Side-chain swaps in a minibinder against a bacterial DUF695 protein

The target was a bacterial DUF695 domain-containing protein, or possibly one domain of it. Its site combined helices bearing leucines and tyrosines with loops that offered prolines, a tryptophan and exposed backbone.

Target sequence: MTTTEKILLEKYAVKYFIEAYPKPLEELEHSDKPDFTLIDKSDNSKIGVEIAHLWHDKEEAKLLLGRSTPTAHGIMCANDLIEVLNTLLDKKATKIEGYKTHDKYFLVIRVASPIFDKSTFDMYEKDIICPENRYDEIWLVLDEGNGRWTGLKQIKPNNII

The binder had 63 residues and met the site with two helices.

Starting binder sequence: MSEEEERERLRESLKKQLEELERMMDRIRRSGSSSGPEELRYLRRMYIQMKEILEIVEELLEQ

Folding the sequences together gives this model.
């Protein structure tokens, strides 16, 4: 994946996160460590955002970037996607070491799978494993079920009792 | 290659991919295959994502 492709996918993810987030966020900076600095216009706090992409299959990344021939793939198991998510959460748990100082840190995960939507993640919520980490909030940006990636699911703080 | 040149290449690649997806969906729709509806759902959702990525590329090129 090229630098331009990485930047593009990061802008795609943060665009939908900003649109769906319940507070008025604005982009201040797109850089490295963290990927974005946003400002919450309601209290002027600065938020460092790390972007990740949840791919069920690496071919999905290539397809979305125009690098492979479109094909009609078979149905993938939702449990496999949850396992990929858990691996991603574990990998990201220590990511913000050495980052610029911000008021808060968010992890924003773009669910890139064209098969699964918010209801899938709601159904398997108890199987999501979020290890100890330094993020204040962790979010999935996902399809609400109508083919539009404007939905959010909060992983941290976890609102399940 | 400059970022501007790479963005232009990506735009053209995505446009070609979207056209190919449209043709593929048309072929599946006309085939009447029992797996056709599921394949179309997958391809439509992929198509939506690629269109949205193309919009962002075009916005970046206008800056």
């Amino acid at each position: 994946m090229t630098t331009t492709e990485k930047i593009l996918l990061e802008k795609y993810a943060v665009k939908y996160f900003i649109e769906a987030y319940p507070k008025p966020l604005e982009e201040l900076e797109h850089s490295d460590k963290p990927d974005f600095t946003l400002i919450d216009k309601s209290d002027n706090s600065k938020i460092g955002v790390e972007i990740a992409h949840l791919w069920h299959d690496k071919e999905e990344a290539k397809l979305l970037l125009g690098r492979s021939t479109p094909t009609a793939h078979g149905i993938m198991c939702a449990n496999d996607l949850i396992e990929v998510l858990n691996t991603l959460l574990d990998k990201k748990a220590t990511k913000i070491e050495g980052y610029k100082t911000h008021d808060k840190y968010f992890l924003v995960i773009r669910v890139a799978s064209p098969i699964f939507d918010k209801s899938t993640f709601d159904m398997y919520e108890k199987d999501i494993i979020c290890p100890e980490n330094r993020y204040d909030e962790i979010w999935l940006v996902l399809d609400e079920g109508n083919g539009r990636w404007t939905g959010l699911k909060q992983i941290k703080p976890n609102n399940i009792i | 290659m400059s970022e501007e040149e790479e963005r232009e290449r990506l735009r053209e690649s995505l446009k070609k991919q979207l056209e190919e997806l449209e043709r593929m969906m048309d072929r599946i729709r006309r085939s009447g295959s029992s797996s056709g509806p599921e394949e179309l759902r997958y391809l439509r959702r992929m198509y939506i994502q690629m269109k949205e990525i193309l919009e962002i590329v075009e916005e970046l090129l206008e800056q």

All structures described here were computed models, and all binding outcomes were predicted from them rather than measured. Each design was built from, and compared with, the best one so far, called the incumbent.

The first design combined Arg7Thr, Glu38Val and Leu43Ile. On the binder's first helix, Arg7 grazed target Thr4; on the second, Glu38 rested against target Ile75 and Leu43 skimmed target Thr71 and Ala72. The combination was predicted to be neutral, and the starting binder stayed. Val38 made no steady contact and the other two remained marginal, suggesting that the Ile75 contact contributed little.

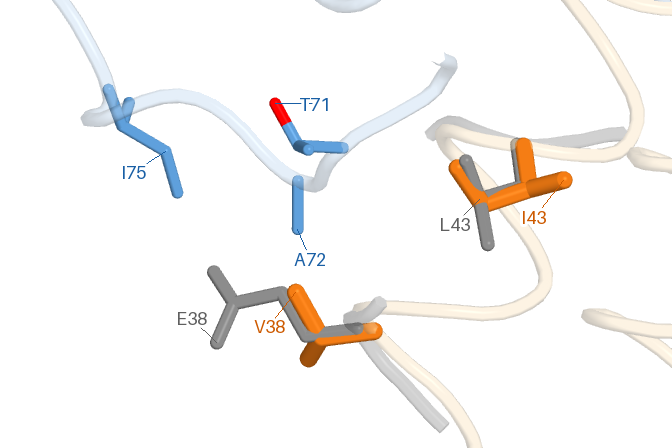
Leu43Ile and Glu38Val, with old side chains gray, new ones orange, and target Thr71, Ala72 and Ile75 blue. Throughout, dashed lines are the polar contacts of just the one model drawn; the description keeps to bonds found in a majority of the models.

Arg45Gly removed a second-helix side chain that formed a salt bridge with target Asp143, lay against target Pro114 and hydrogen-bonded to that proline's backbone. The calculation strongly favored the swap, making this the incumbent. Gly45 only brushed target Pro114 and Trp149, but binder Tyr42 gained a hydrogen bond to target Glu60, and binder Gln17 one to the backbone of target Leu63. Arginine's bulk may have kept the binder from settling into place.

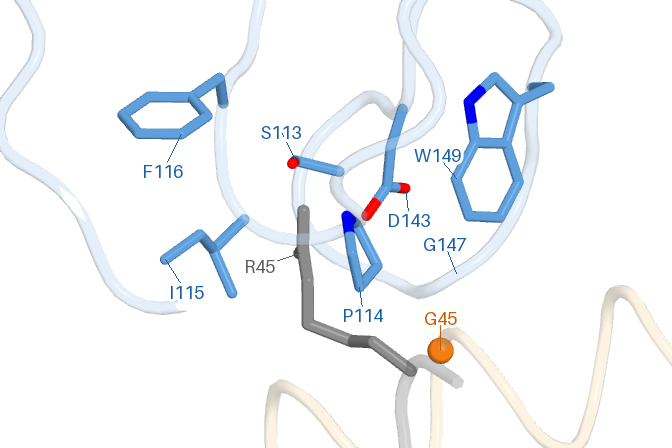
Arg45Gly beside target Pro114, Asp143 and Trp149.

Tyr42Phe took the hydroxyl from a second-helix ring that touched target His56, Glu60 and Pro114 and hydrogen-bonded to Glu60. The result was a predicted loss, so tyrosine stayed. Phe42 lay against target Leu63, His73, Pro114 and Ile115 but could not bond to Glu60, a link that probably helped position the ring.

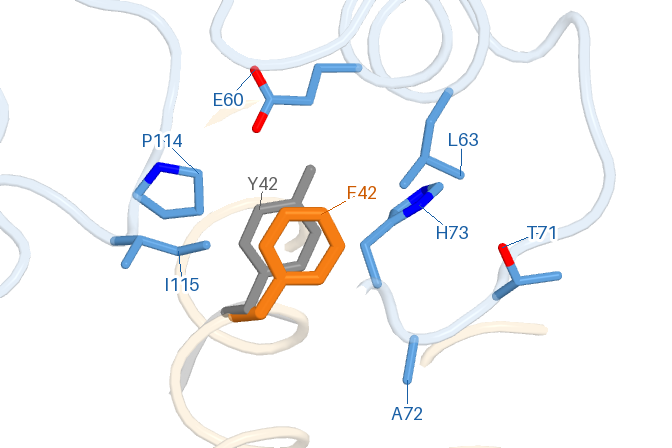
Tyr42Phe among target Glu60, Leu63, His73 and Pro114.

Tyr42Arg replaced the same Glu60-bonded ring with a flexible, positive side chain. This was a much poorer predicted binder and was dropped. Arg42 touched target His73, Pro114 and Ile115 without pairing with Glu60, and binder Met46 lost contact with target Leu64. Losing both ring and hydrogen bond apparently cost more than losing the bond alone.

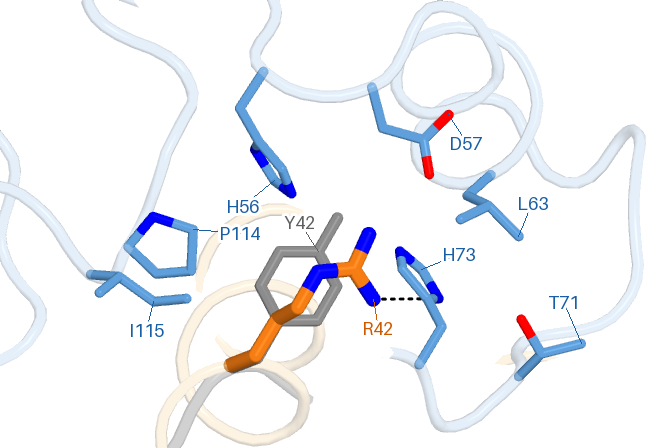
Tyr42Arg near target His73, Pro114 and Ile115.

On the first helix, Leu10Asp changed a residue that leaned on target Leu8. The swap was strongly disfavored by the calculation and discarded. Asp10 formed a salt bridge with target Arg67, but the Leu8 contact vanished and binder Glu6 left target Thr2 and Thr4. The charge pair seemingly could not repay the lost hydrophobic packing.

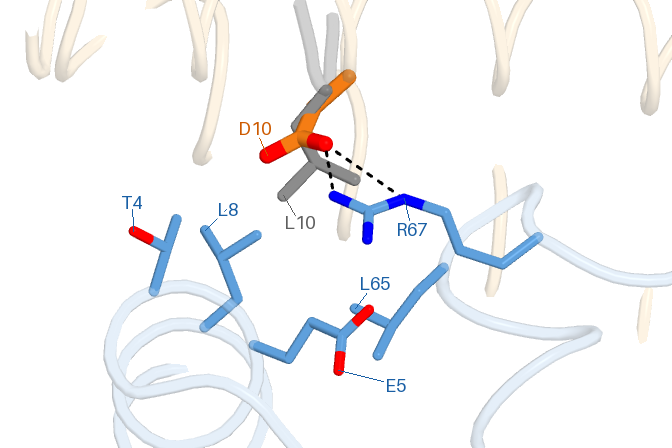
Leu10Asp with target Thr4, Leu8 and Arg67.

Gln49Ile altered a second-helix residue that sat against target Tyr12, Leu64 and Trp149 while hydrogen-bonding to target Arg110 and the backbone of Ala112. A large predicted loss followed, and glutamine was retained. Ile49 found nonpolar contacts but made neither bond, and binder Gln17 lost its bonds to the target backbone too. This spot probably needed an amide to satisfy its polar groups.

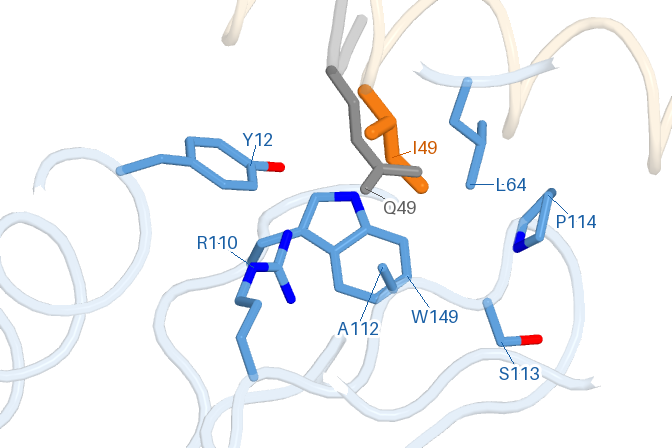
Gln49Ile amid target Leu64, Arg110, Ala112 and Trp149.

Arg7Ser, Ser13Gln and Glu52Phe came together. Arg7 grazed target Thr4, Ser13 on the first helix bonded to the backbone of target Gly66, and Glu52 on the second hydrogen-bonded to target Tyr12 and Tyr16. Predicted binding was about unchanged, and the incumbent stood. Ser7 stayed marginal, Gln13 bonded to the backbone of target Leu65, and Phe52 lay against both tyrosines and target Lys15. Aromatic packing may have offset the lost bonds, although no swap was isolated.

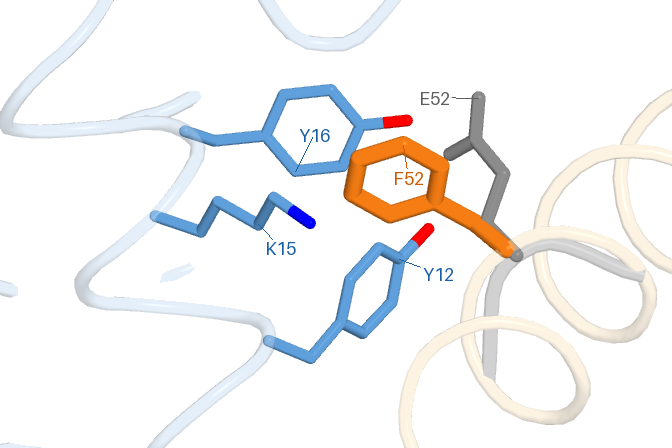
Glu52Phe against target Tyr12, Lys15 and Tyr16.

Leu10Arg put a positive charge in place of the leucine touching target Leu8. It was predicted to be deleterious and was not kept. Arg10 paired with target Glu5 and bonded to the backbone of target Leu65, but left Leu8 and approached the like charge of target Arg67. With both charges disfavored, position 10 appeared to need a nonpolar side chain.

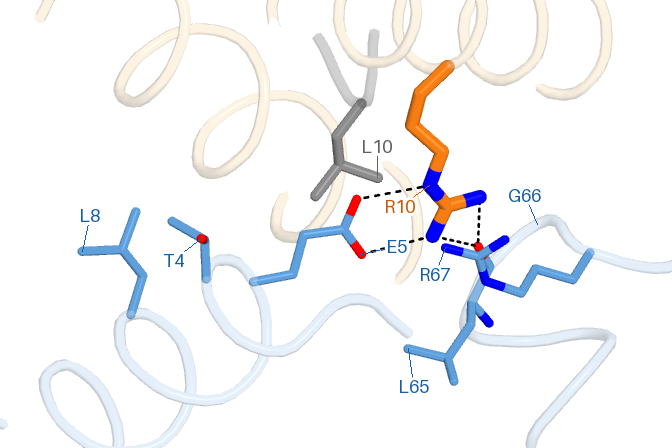
Leu10Arg with target Glu5, Leu8, Leu65 and Arg67.

Arg41Asn shortened a second-helix residue resting on target Ile115. The calculation favored neither version, so arginine remained. Asn41 hardly reached Ile115, which suggested that this contact was dispensable.

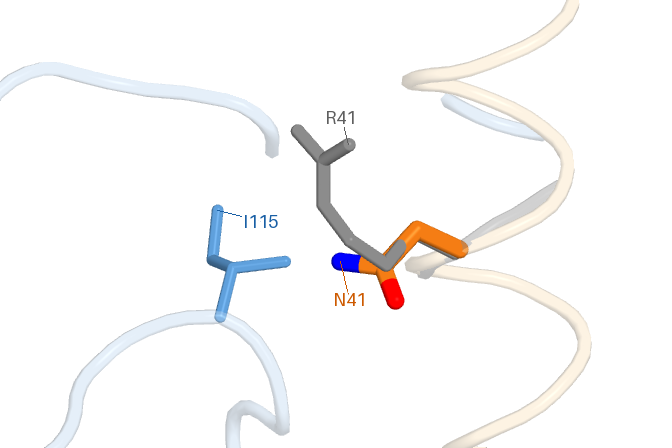
Arg41Asn beside target Ile115.

Glu20Tyr placed a ring where the first helix met target Pro70. The swap was predicted to be neutral and was left behind. Tyr20 touched target Thr69 as well as Pro70, but perhaps buried too little of this loop to matter.

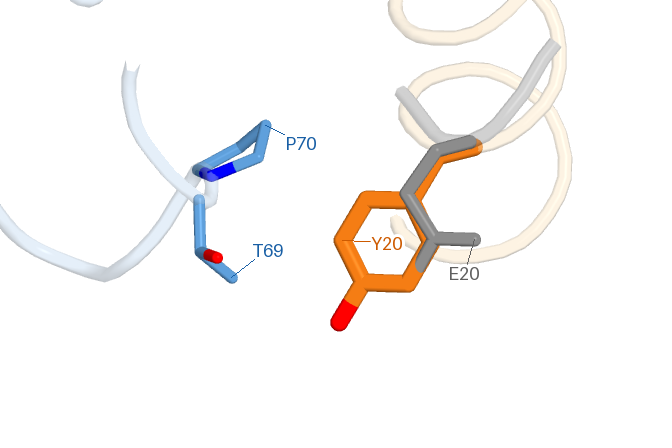
Glu20Tyr next to target Thr69 and Pro70.

Gly45Trp introduced the largest side chain where glycine had only brushed target Pro114 and Trp149. The predicted loss was large, and glycine stayed. The binder could not be placed reliably, so no new contacts could be read. Since arginine had also fared far worse than glycine, a shortage of room was the likely cause.

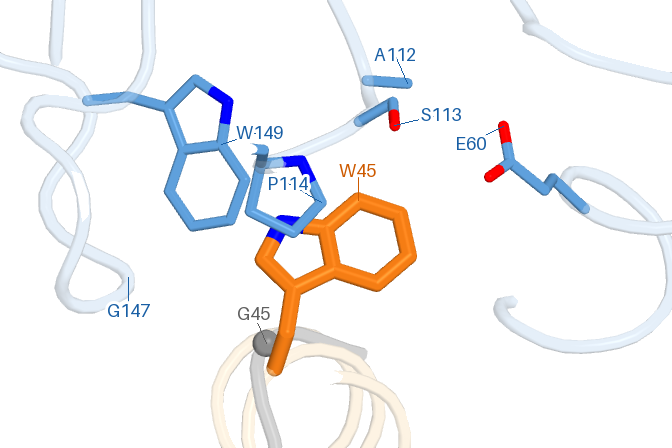
Gly45Trp with target Pro114, Gly147 and Trp149.

Ser13Arg lengthened the residue bonded to the backbone of target Gly66. It gave a predicted gain and became the incumbent. Arg13 formed a salt bridge with target Glu5, bonded to the backbone of target Leu65 and lay along target Gly66 and Arg67. These links presumably outweighed repulsion from Arg67. Arginine at position 10 had found similar partners, but only by sacrificing a leucine.

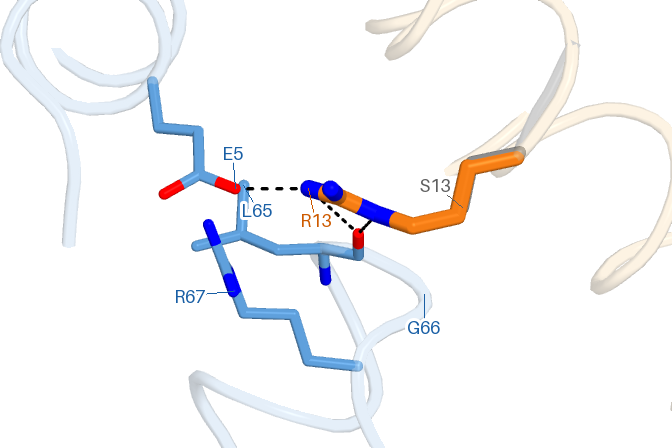
Ser13Arg among target Glu5, Leu65, Gly66 and Arg67.

Another design joined Glu6Leu, Arg13Tyr and Glu52Asp. Glu6, on the first helix, touched target Thr4, Arg13 held target Glu5 and Leu65, and Glu52 bonded to target Tyr12 and Tyr16. The calculation strongly disfavored the set, and none was kept. Leu6 and Tyr13 scarcely met the target, while Asp52 kept both hydrogen bonds but no longer packed against Tyr16. Losing arginine's network plausibly contributed, though the effects could not be separated.

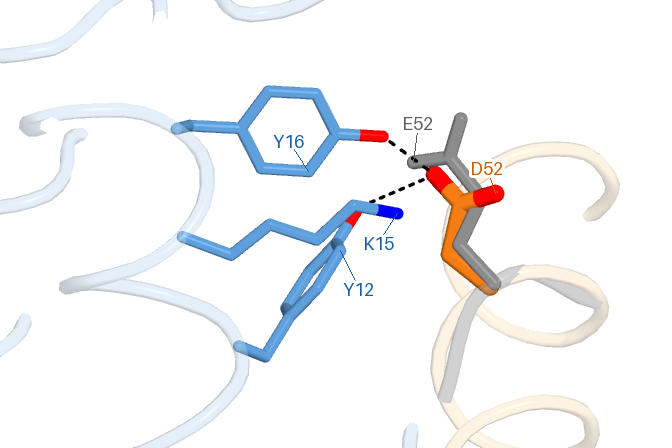
Glu52Asp facing target Tyr12, Lys15 and Tyr16.

Ile53Asn put a polar group into the second helix where isoleucine touched target Tyr12 and Leu64. This made a poorer predicted binder, and the incumbent held. Asn53 touched only target Leu8, and its amide probably gave up water without finding a hydrogen-bond partner in this greasy patch.

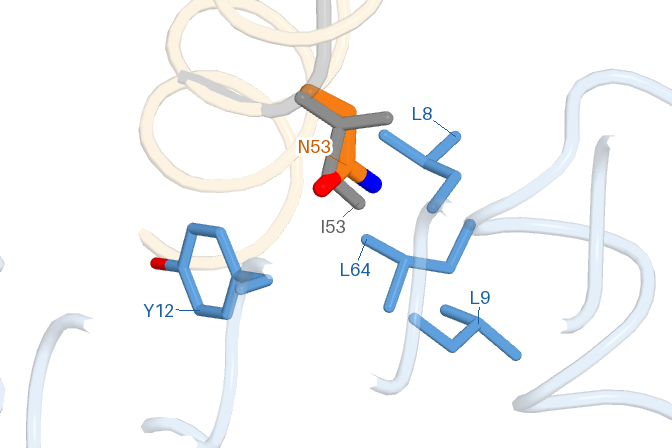
Ile53Asn near target Leu8, Leu9, Tyr12 and Leu64.

Arg7Phe, Met24Glu and Ile53Leu were tried jointly. Arg7 skimmed target Thr4, Met24 on the first helix touched target Pro70 and Thr71, and Ile53 met target Tyr12 and Leu64. The combination was predicted to be beneficial, and all three entered the incumbent. Phe7 lay against target Thr4 and Ile7, Glu24 kept only Pro70, and Leu53 added target Leu8 and Leu9. Broader hydrophobic packing was a plausible reason, but no single swap could be credited.

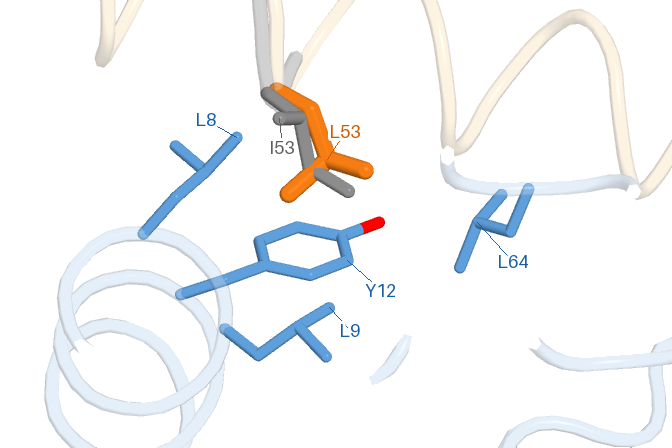
Ile53Leu near target Leu8, Leu9, Tyr12 and Leu64.

Leu21Phe enlarged a first-helix residue lying on target Pro70. There was no clear predicted gain or loss, so leucine stayed. Phe21 also reached target Leu63, and the contacts did not explain why that brought no benefit.

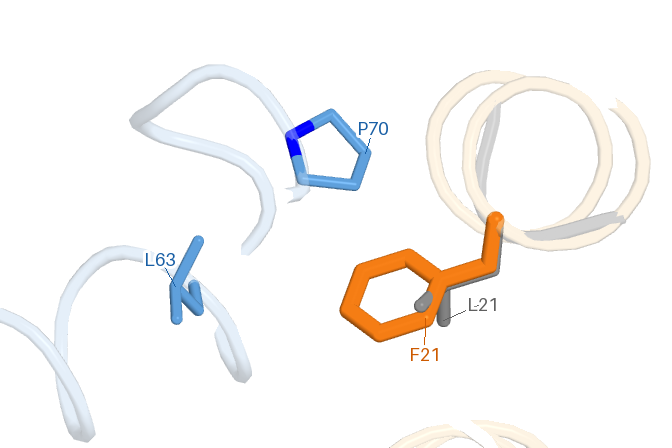
Leu21Phe beside target Leu63 and Pro70.

Arg13Glu, Glu24His and Gln49Val formed the next design. Arg13 paired with target Glu5, Glu24 touched target Pro70, and Gln49 bonded to target Arg110 and Ala112. Together the swaps were predicted to be strongly deleterious and were rejected. Glu13 had no steady contact, His24 merely grazed the loop, and Val49 kept its packing without the hydrogen bonds. Earlier single swaps pointed to positions 13 and 49 as likely contributors.

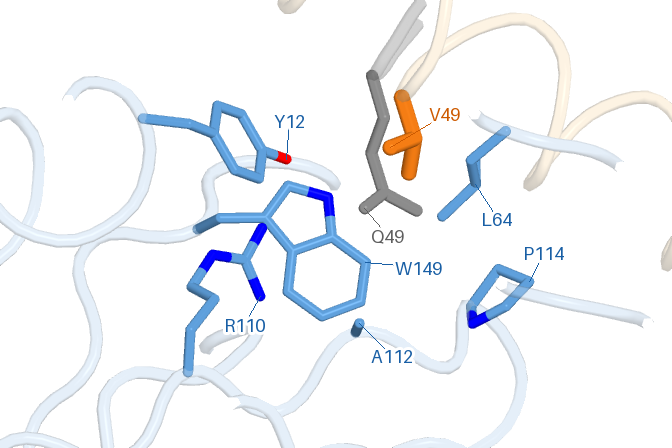
Gln49Val amid target Tyr12, Leu64, Arg110, Ala112 and Trp149.

The best design overall carried Arg7Phe, Ser13Arg, Met24Glu, Arg45Gly and Ile53Leu. It was a far better predicted binder than the start, with a confidently modeled interface.

Final binder sequence: MSEEEEFERLRERLKKQLEELEREMDRIRRSGSSSGPEELRYLRGMYIQMKELLEIVEELLEQ

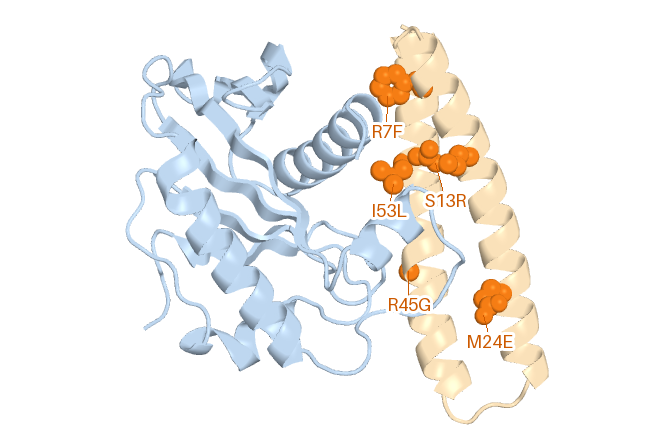
The final complex, with the target pale blue, the binder pale orange and side chains that differ from the start as orange spheres.

Against this target, the predictions favored hydrophobic coverage of the patch around target Leu8, Tyr12 and Leu64, with leucine at binder position 10 and an aliphatic residue at 53. Binder Leu53 and Phe7 had support only as part of a combination. The predictions also favored specific polar anchors on the binder: Arg13 for target Glu5 and the Leu65 backbone, Tyr42 for target Glu60, and Gln49 for target Arg110 and the Ala112 backbone. Binder position 45 did best as glycine, while 20, 21 and 41 tolerated the swaps tried. The changes to avoid, by these predictions, were bulk at 45, charge at 10, a polar residue at 53, and loss of the hydrogen-bonding groups at 42 and 49.